Designing a minibinder against a bacterial GIY-YIG domain-containing protein

The site on this bacterial GIY-YIG domain-containing protein poses a mixed chemical problem. It is rich in lysine and arginine, but glutamates lie among them, and beside its charged helices run strands bearing tyrosines and aliphatic side chains. A binder has to accommodate all of these on one face.

Target sequence: MHYVYLLKSEKDGLLYIGYTNDLKRRFAEHNSGLSKATKPRAPFQLVYYEAYKSRADALFREKNLKRYSRSYQELKKRVKGSI

Starting design, a helical minibinder of 94 residues: GIEDLFKEMEDFKENLDDSDDDASDVLDEIINLALNYYVFSKNPEIFVKKFSELVEEAKEMYADSGNEKLKKILDELVEYSKFLEKEVEERKKQ

Co-folded model of the target and the binder:
Amino acid sequence: MHYVYLLKSEKDGLLYIGYTNDLKRRFAEHNSGLSKATKPRAPFQLVYYEAYKSRADALFREKNLKRYSRSYQELKKRVKGSI
Amino acid sequence: GIEDLFKEMEDFKENLDDSDDDASDVLDEIINLALNYYVFSKNPEIFVKKFSELVEEAKEMYADSGNEKLKKILDELVEYSKFLEKEVEERKKQ
């Protein structure tokens, strides 16, 4: 399975969209400071994810959320209770 | 512009090895920063400061890398950050 996921930083309250084929590992890595780029924002909460059988579908979804502010804002409205 | 740069970053990420999580993460953090700070028009100085810091840190992180395509993308991001710094500074004079 291929995942597009949404984290919320406990330090800054801001969101992070990512893609992975191993959500459990990547979430743990972000929270343990193994990602140099996200370490200053740790810890994170996993607030939402989508699972796709197709890698291409997951990457398209991630790209769509990151490229188009309307798609991103619509997701934020959909998951308002979790963010 | 920034749209062309984001497309180049996405193309680079699609060709990354799955084990190259550090490179993917630094590019993703830059993109996520832009998403979180839609406010170039509201708080451009804060965004530009954070963007410049992140990009400079990434360039240092990969200064000795053999990944020339990543280094080229980071150089372009540094140039773009300098452009943004000039834009913010010129707006202060007006």

All structures and changes in binding described here come from a model's predictions, not from laboratory measurements.

At the start, the binder's first helix forms salt bridges with target Glu62, Lys63 and Arg67. Its second helix lies across target Leu14 to Ile17 and pairs acidic side chains with target Arg25, Arg26, Arg41 and Lys66, while its third touches target Lys36. Each candidate is made from the best design so far, and only improvements are carried forward.

1. Glu10Phe, in the first helix, strengthens predicted binding and is kept. The glutamate rests against target Lys63 and pairs with Arg67, whereas the phenylalanine lies against both and also reaches target Lys66. These basic side chains have long hydrocarbon stems, and covering them may be worth more than an exposed salt bridge. Binder Asp18 also gains a hydrogen bond to target Tyr19.

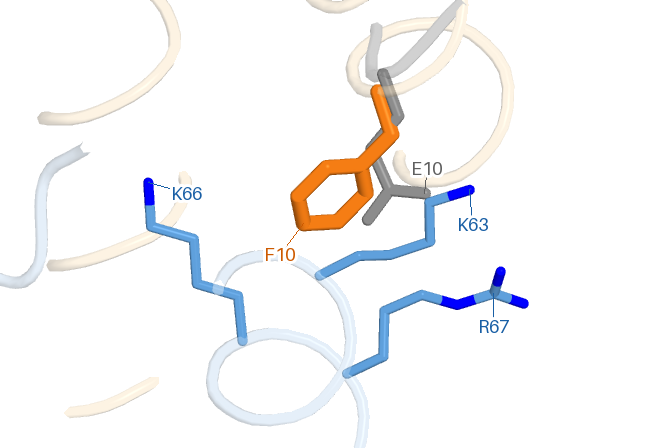
Glu10Phe, with the old side chain in gray, the new one in orange and target Lys63, Lys66 and Arg67 in blue. Throughout, dashed lines are the polar contacts of just the one model drawn; only those that persist from model to model count as bonds in the text.

2. With Asp21Leu and Phe40Asn, both in the second helix, the candidate is less likely to bind, by the model, and is dropped. Leucine gives up the aspartate's salt bridges to target Arg25 and Arg26 and finds no lasting partner, while binder Asp18 loses its hydrogen bonds to target Tyr19 and Asn21. Position 40 only grazes the target either way, so position 21 is the likelier cause, though this pair cannot prove it.

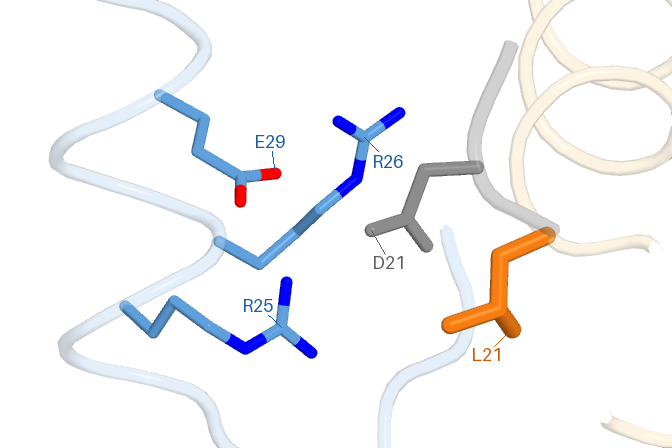
Asp21Leu beside target Arg25, Arg26 and Glu29.

3. Asp28Ser and Ile31Glu, midway along the second helix, are together predicted to be helpful, and both stay. Serine keeps the contact with target Tyr16 and removes a negative charge near target Glu62. The salt bridge to target Lys66 passes to binder Glu31, which also lies along that lysine as the isoleucine does. The charge may be better placed here, although it is still close to target Glu62.

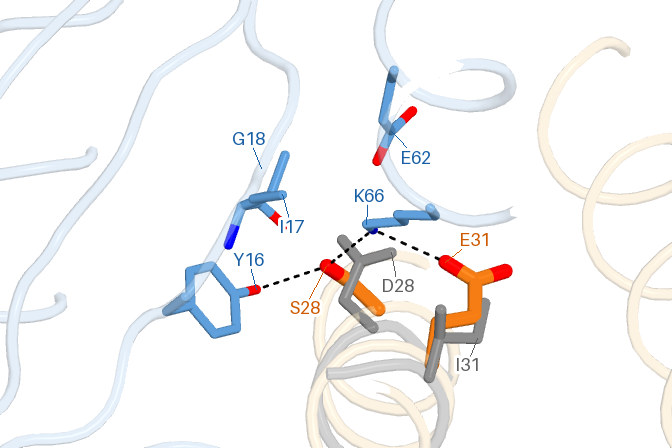
Asp28Ser and Ile31Glu with target Tyr16, Ile17, Glu62 and Lys66.

4. Asp21Tyr weakens predicted binding, so the aspartate remains. The ring leans on target Arg26 but cannot replace the salt bridges to it and to target Arg25, and binder Phe10 loses touch with target Arg67. In this arrangement, pairing with the arginines seems to outweigh the aspartate's repulsion from target Glu29.

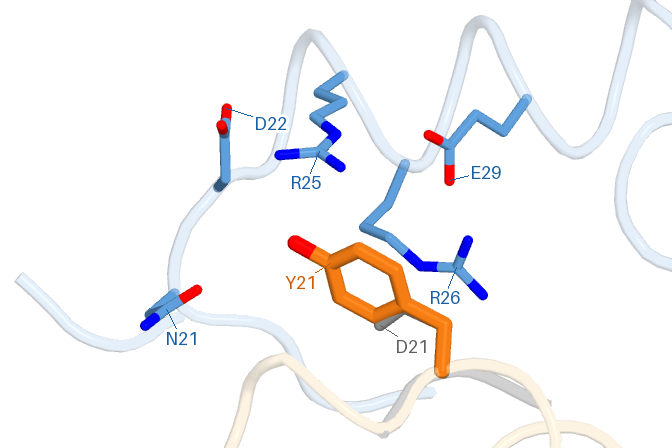
Asp21Tyr near target Asn21, Arg25, Arg26 and Glu29.

5. Leu16Val, in the loop after the first helix, is predicted to be harmful and is discarded. A backbone hydrogen bond with target Arg55 gives way to a glancing contact, and binder Phe10 comes off target Lys66 and Arg67. Valine branches close to the main chain, so it may favor a loop shape that seats the adjoining helix less well.

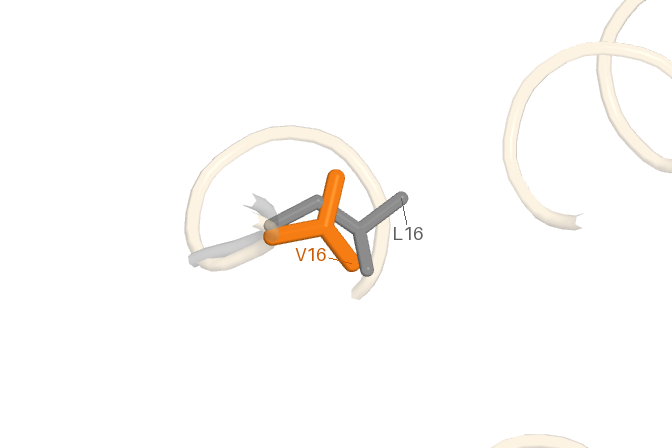
Leu16Val, with no target residue near enough to be drawn.

6. Lys7Glu and Ser24Met make the design more likely to bind, by the model, and both are carried forward. Neither original residue has a steady partner on the target. Now Glu7, in the binder's first helix, forms salt bridges with target Lys63 and Arg67, and Met24, in its second, rests on target Tyr19. The charge reversal, the added packing or both could account for the gain.

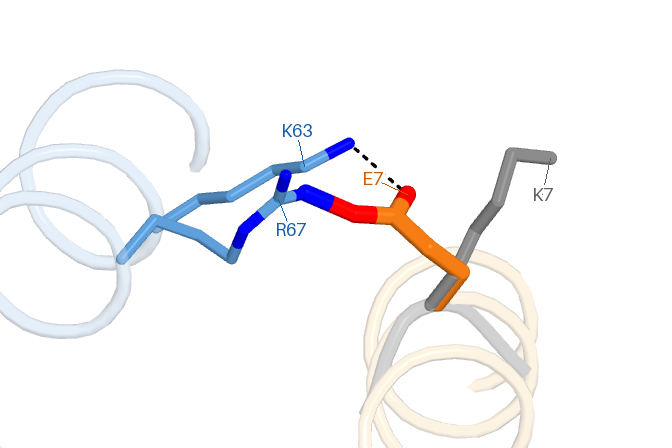
Lys7Glu with target Lys63 and Arg67.

7. Glu57Leu, in the third helix, gives stronger predicted binding and joins the best design so far. The glutamate makes no lasting contact, but leucine settles against target Lys36, plausibly along its hydrocarbon stem. The gain comes even though binder Ser28 loses a hydrogen bond to target Lys66 and binder Glu29 leaves target Ala37.

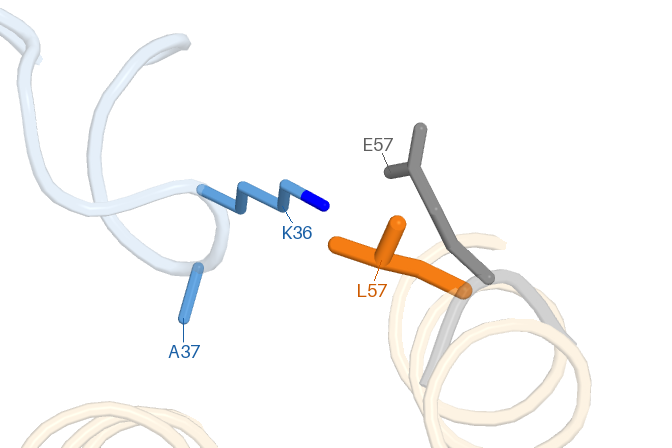
Glu57Leu beside target Lys36 and Ala37.

8. Asn67Asp, in a binder loop, leaves predicted binding about the same and is not adopted. Neither side chain engages the target. Extra negative charge away from the interface appears to offer little, even against so basic a site.

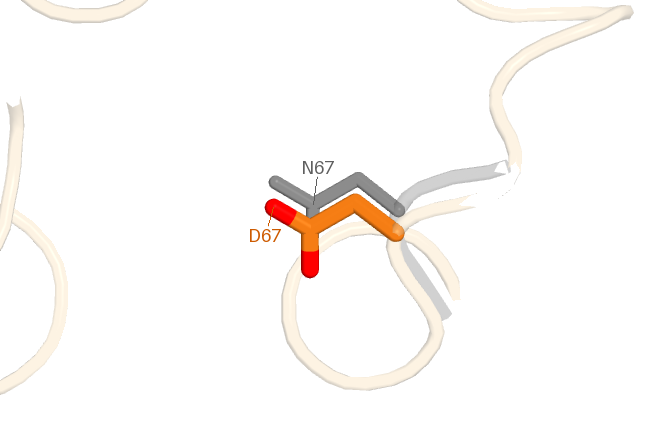
Asn67Asp, with no target residue within drawing distance.

9. With Ser28Val and Glu29Ile in the second helix, the model finds the candidate far less likely to bind, and neither is kept. Both original residues touch target Tyr16; the serine also hydrogen-bonds to target Glu62, and the glutamate pairs with target Arg41. Branched hydrocarbons can supply neither polar interaction, which may explain the loss, but the mutant cannot be placed reliably enough to read its contacts.

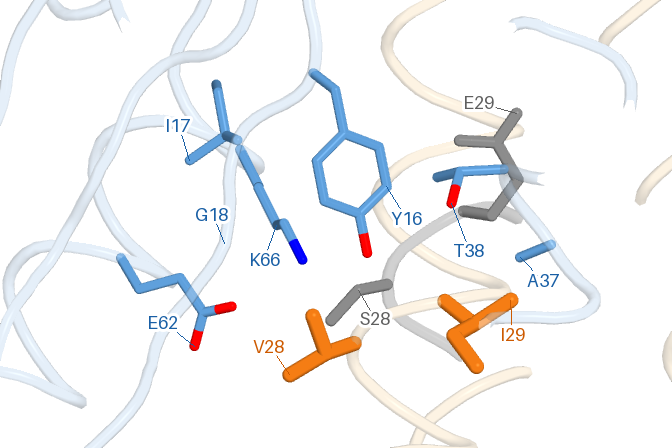
Ser28Val and Glu29Ile with target Tyr16, Ala37, Glu62 and Lys66.

10. Glu14Gln, late in the first helix, is predicted to be harmless but brings no advantage, so the glutamate stays. The backbone hydrogen bond with target Arg55 survives, and glutamine adds a contact with target Leu59. Binder Phe10 trades target Lys66 for Leu59 and Phe60. The charge at position 14 looks dispensable in this design.

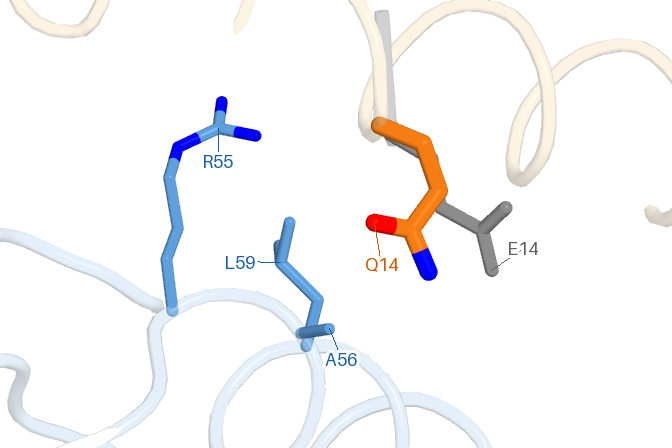
Glu14Gln near target Arg55, Ala56 and Leu59.

11. Phe40Leu makes no appreciable difference to predicted binding and is set aside. Phenylalanine lies against target Leu14, whereas leucine meets target Tyr72, and binder Phe10 shifts as it does in the previous candidate. One hydrophobic contact seems to substitute for another at this end of the second helix.

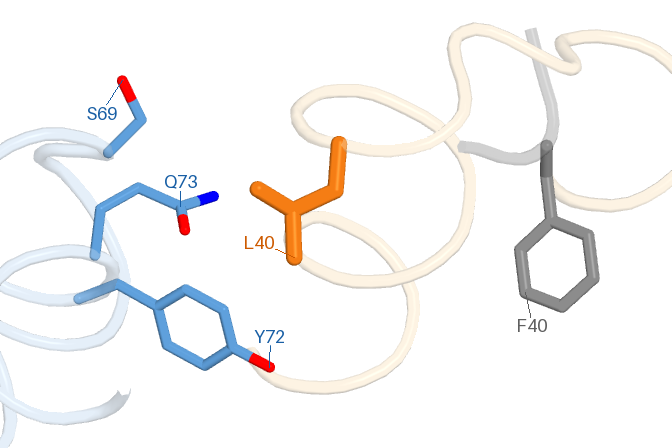
Phe40Leu with target Ser69, Tyr72 and Gln73, the old binder laid onto the new pose.

12. Met24Leu and Asn32Trp, both in the second helix, make predicted binding much weaker and are rejected. Position 24 loses what is by now only a faint contact with target Tyr19. Binder Asn32, however, fits against target Tyr16 and Ile17 and hydrogen-bonds to the latter's backbone, and tryptophan abandons this for target Tyr72. Losing that compact amide is probably the larger cost, though the mutations are not tested separately.

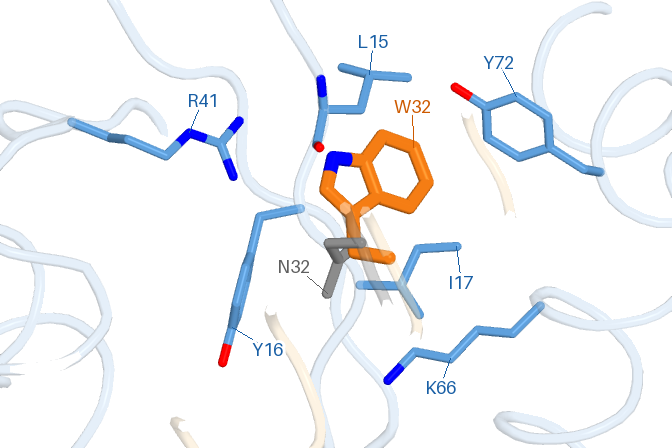
Asn32Trp among target Leu15, Tyr16, Ile17 and Tyr72.

13. Leu16His in the loop and Leu54Ala in the third helix are jointly predicted to be very harmful, and both leucines stay. Histidine loses the backbone hydrogen bond with target Arg55, and alanine does not reach target Ala37 as the leucine does. The binder shifts as a whole, taking its Glu7 and Phe10 off target Lys63. Either leucine may help hold the helices in register.

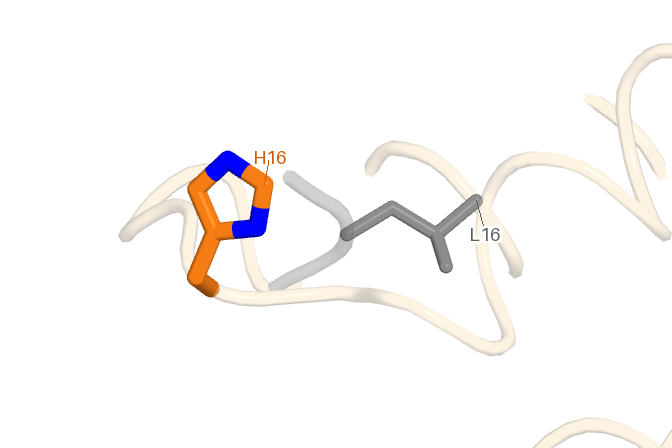
Leu16His, the old binder laid onto the new pose, with no target residue close enough to show.

14. Asp21Tyr combined with Phe40Tyr yields stronger predicted binding, and this becomes the best design so far. Binder Tyr21 now lies against target Tyr19 and Leu59 and hydrogen-bonds to Glu62, while binder Asp22 takes over the salt bridges to target Arg25 and Arg26. That handover may explain the contrast with candidate 4. Binder Tyr40 merely brushes target Leu14, where phenylalanine sits more firmly, so it is unclear whether this mutation or those kept since candidate 4 permit the new arrangement.

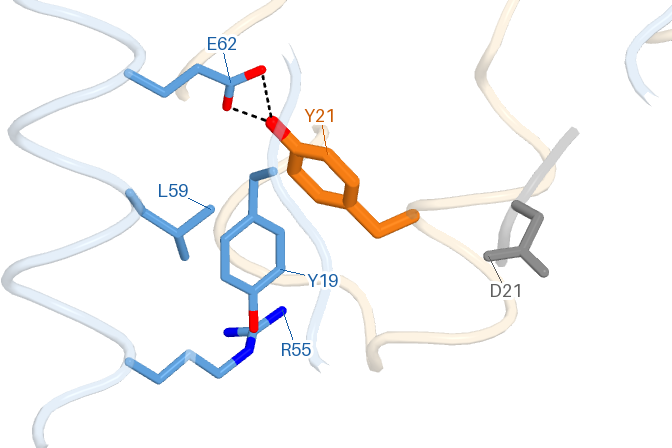
Asp21Tyr with target Tyr19, Arg55, Leu59 and Glu62, the old binder superposed on the new pose.

15. Tyr40Phe and Leu57Met leave the design less likely to bind, by the model, and are dropped. Locally there is more packing: phenylalanine meets target Ser69, Tyr72 and Gln73, and methionine adds target Ala37 to Lys36. But binder Tyr21 leaves target Tyr19, Leu59 and Glu62 for Arg26, which may cost more than those contacts return.

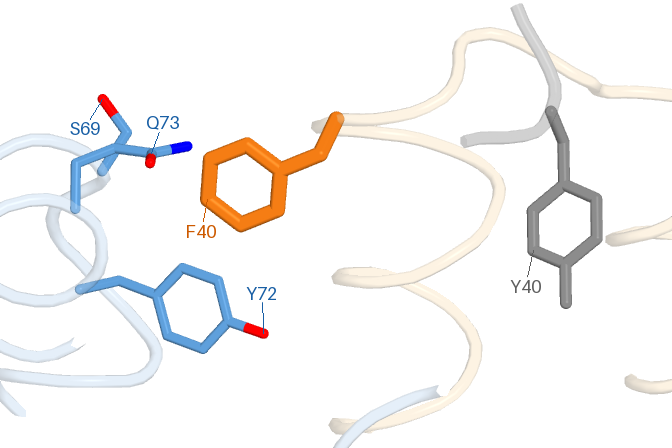
Tyr40Phe near target Ser69, Tyr72 and Gln73, the old binder laid onto the new pose.

16. With Ser28Asn and Leu54Val, predicted binding is weaker, and neither is retained. Asparagine firms up the serine's light contacts, resting on target Tyr16 and hydrogen-bonding to Lys66, while valine loses a marginal contact with target Ala37. Binder Tyr21 again leaves its place by target Tyr19, Leu59 and Glu62, a possible cause that cannot be assigned to either mutation.

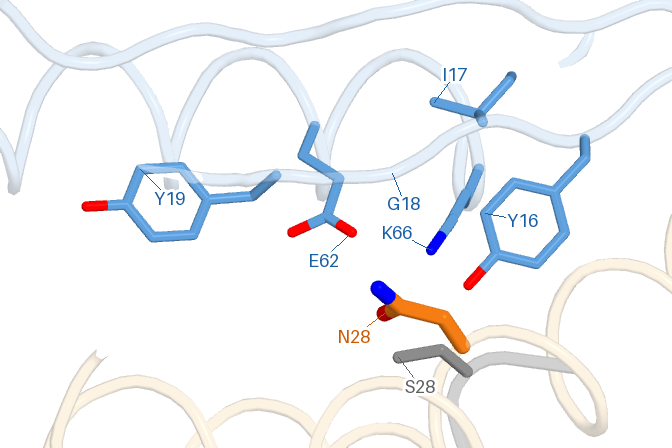
Ser28Asn with target Tyr16, Tyr19, Glu62 and Lys66.

17. Tyr80Lys, in the fourth helix, is predicted to be harmful and is not kept. Neither residue holds a contact with the target, so nothing local explains the result. Binder Tyr21 loses the same partners once more, perhaps because removing a distant ring alters how the binder's own helices fit together.

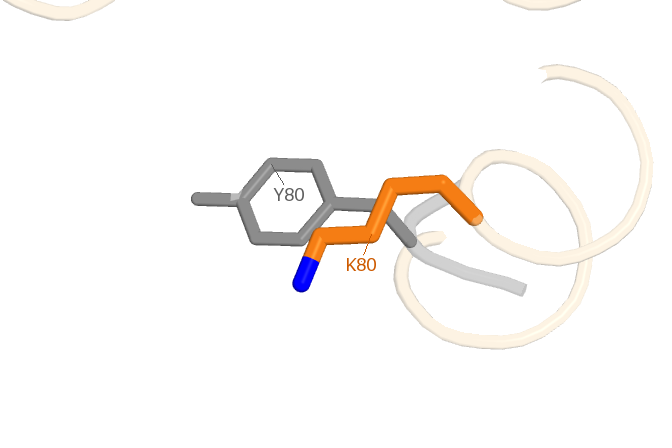
Tyr80Lys, with no target residue near enough to appear.

18. Tyr40Arg makes the candidate far less likely to bind, by the model, so the tyrosine stays. A slight contact with target Leu14 becomes an equally slight one with Tyr72, hardly enough to explain so large a loss. Positive charge may be unwelcome near this basic surface, and binder Tyr21 again moves over to target Arg26.

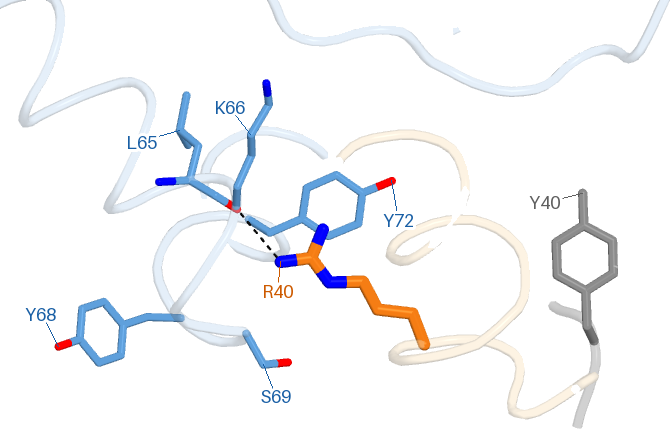
Tyr40Arg with target Leu65, Lys66, Ser69 and Tyr72, the old binder superposed on the new pose.

The best design overall is candidate 14, whose predicted binding is far stronger than the starting design's and whose modelled interface is confident. It carries Lys7Glu, Glu10Phe, Asp21Tyr, Ser24Met, Asp28Ser, Ile31Glu, Phe40Tyr and Glu57Leu.

Final sequence: GIEDLFEEMFDFKENLDDSDYDAMDVLSEIENLALNYYVYSKNPEIFVKKFSELVELAKEMYADSGNEKLKKILDELVEYSKFLEKEVEERKKQ

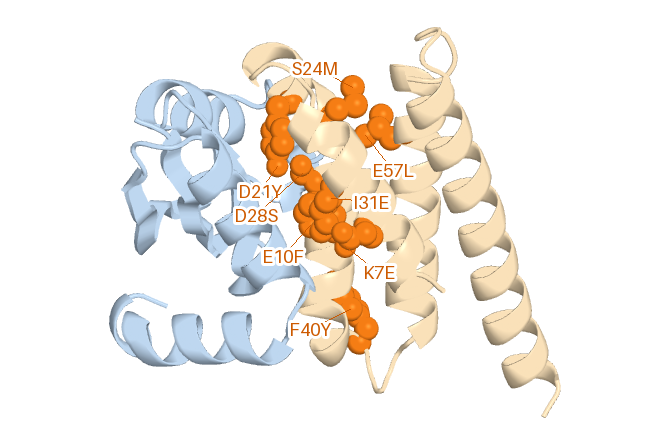
The final complex, with the target in pale blue, the binder in pale orange and side chains that differ from the start as orange spheres.

The predictions favor a binder that uses both the charged tips and the stems of the target's basic side chains. Acids belong where they have direct partners: binder Glu7 with target Lys63 and Arg67, binder Asp18 with target Arg55, binder Asp22 with target Arg25 and Arg26, binder Glu29 with target Arg41, and binder Glu31 with target Lys66. Hydrophobic residues suit binder positions 10 and 57, where phenylalanine and leucine lie on target lysines and each is predicted to help on its own.

Across the target's strands, the favored binder face is largely polar, with a small serine at 28 and asparagines at 32 and 36 that bond to the target's backbone, flanked by binder Leu35 and Val39. Leucine is preferred at loop position 16. Tyrosine at 21 is favored only in a setting where it reaches target Tyr19, Leu59 and Glu62 while a neighboring acid serves the arginines, and an uncharged aromatic or aliphatic residue suits position 40, with tyrosine in the best design. The predictions argue against arginine at 40 and lysine at 80 and, with less certainty because the mutations come in pairs, against branched hydrocarbons at 28 and 29 or a bulky ring at 32.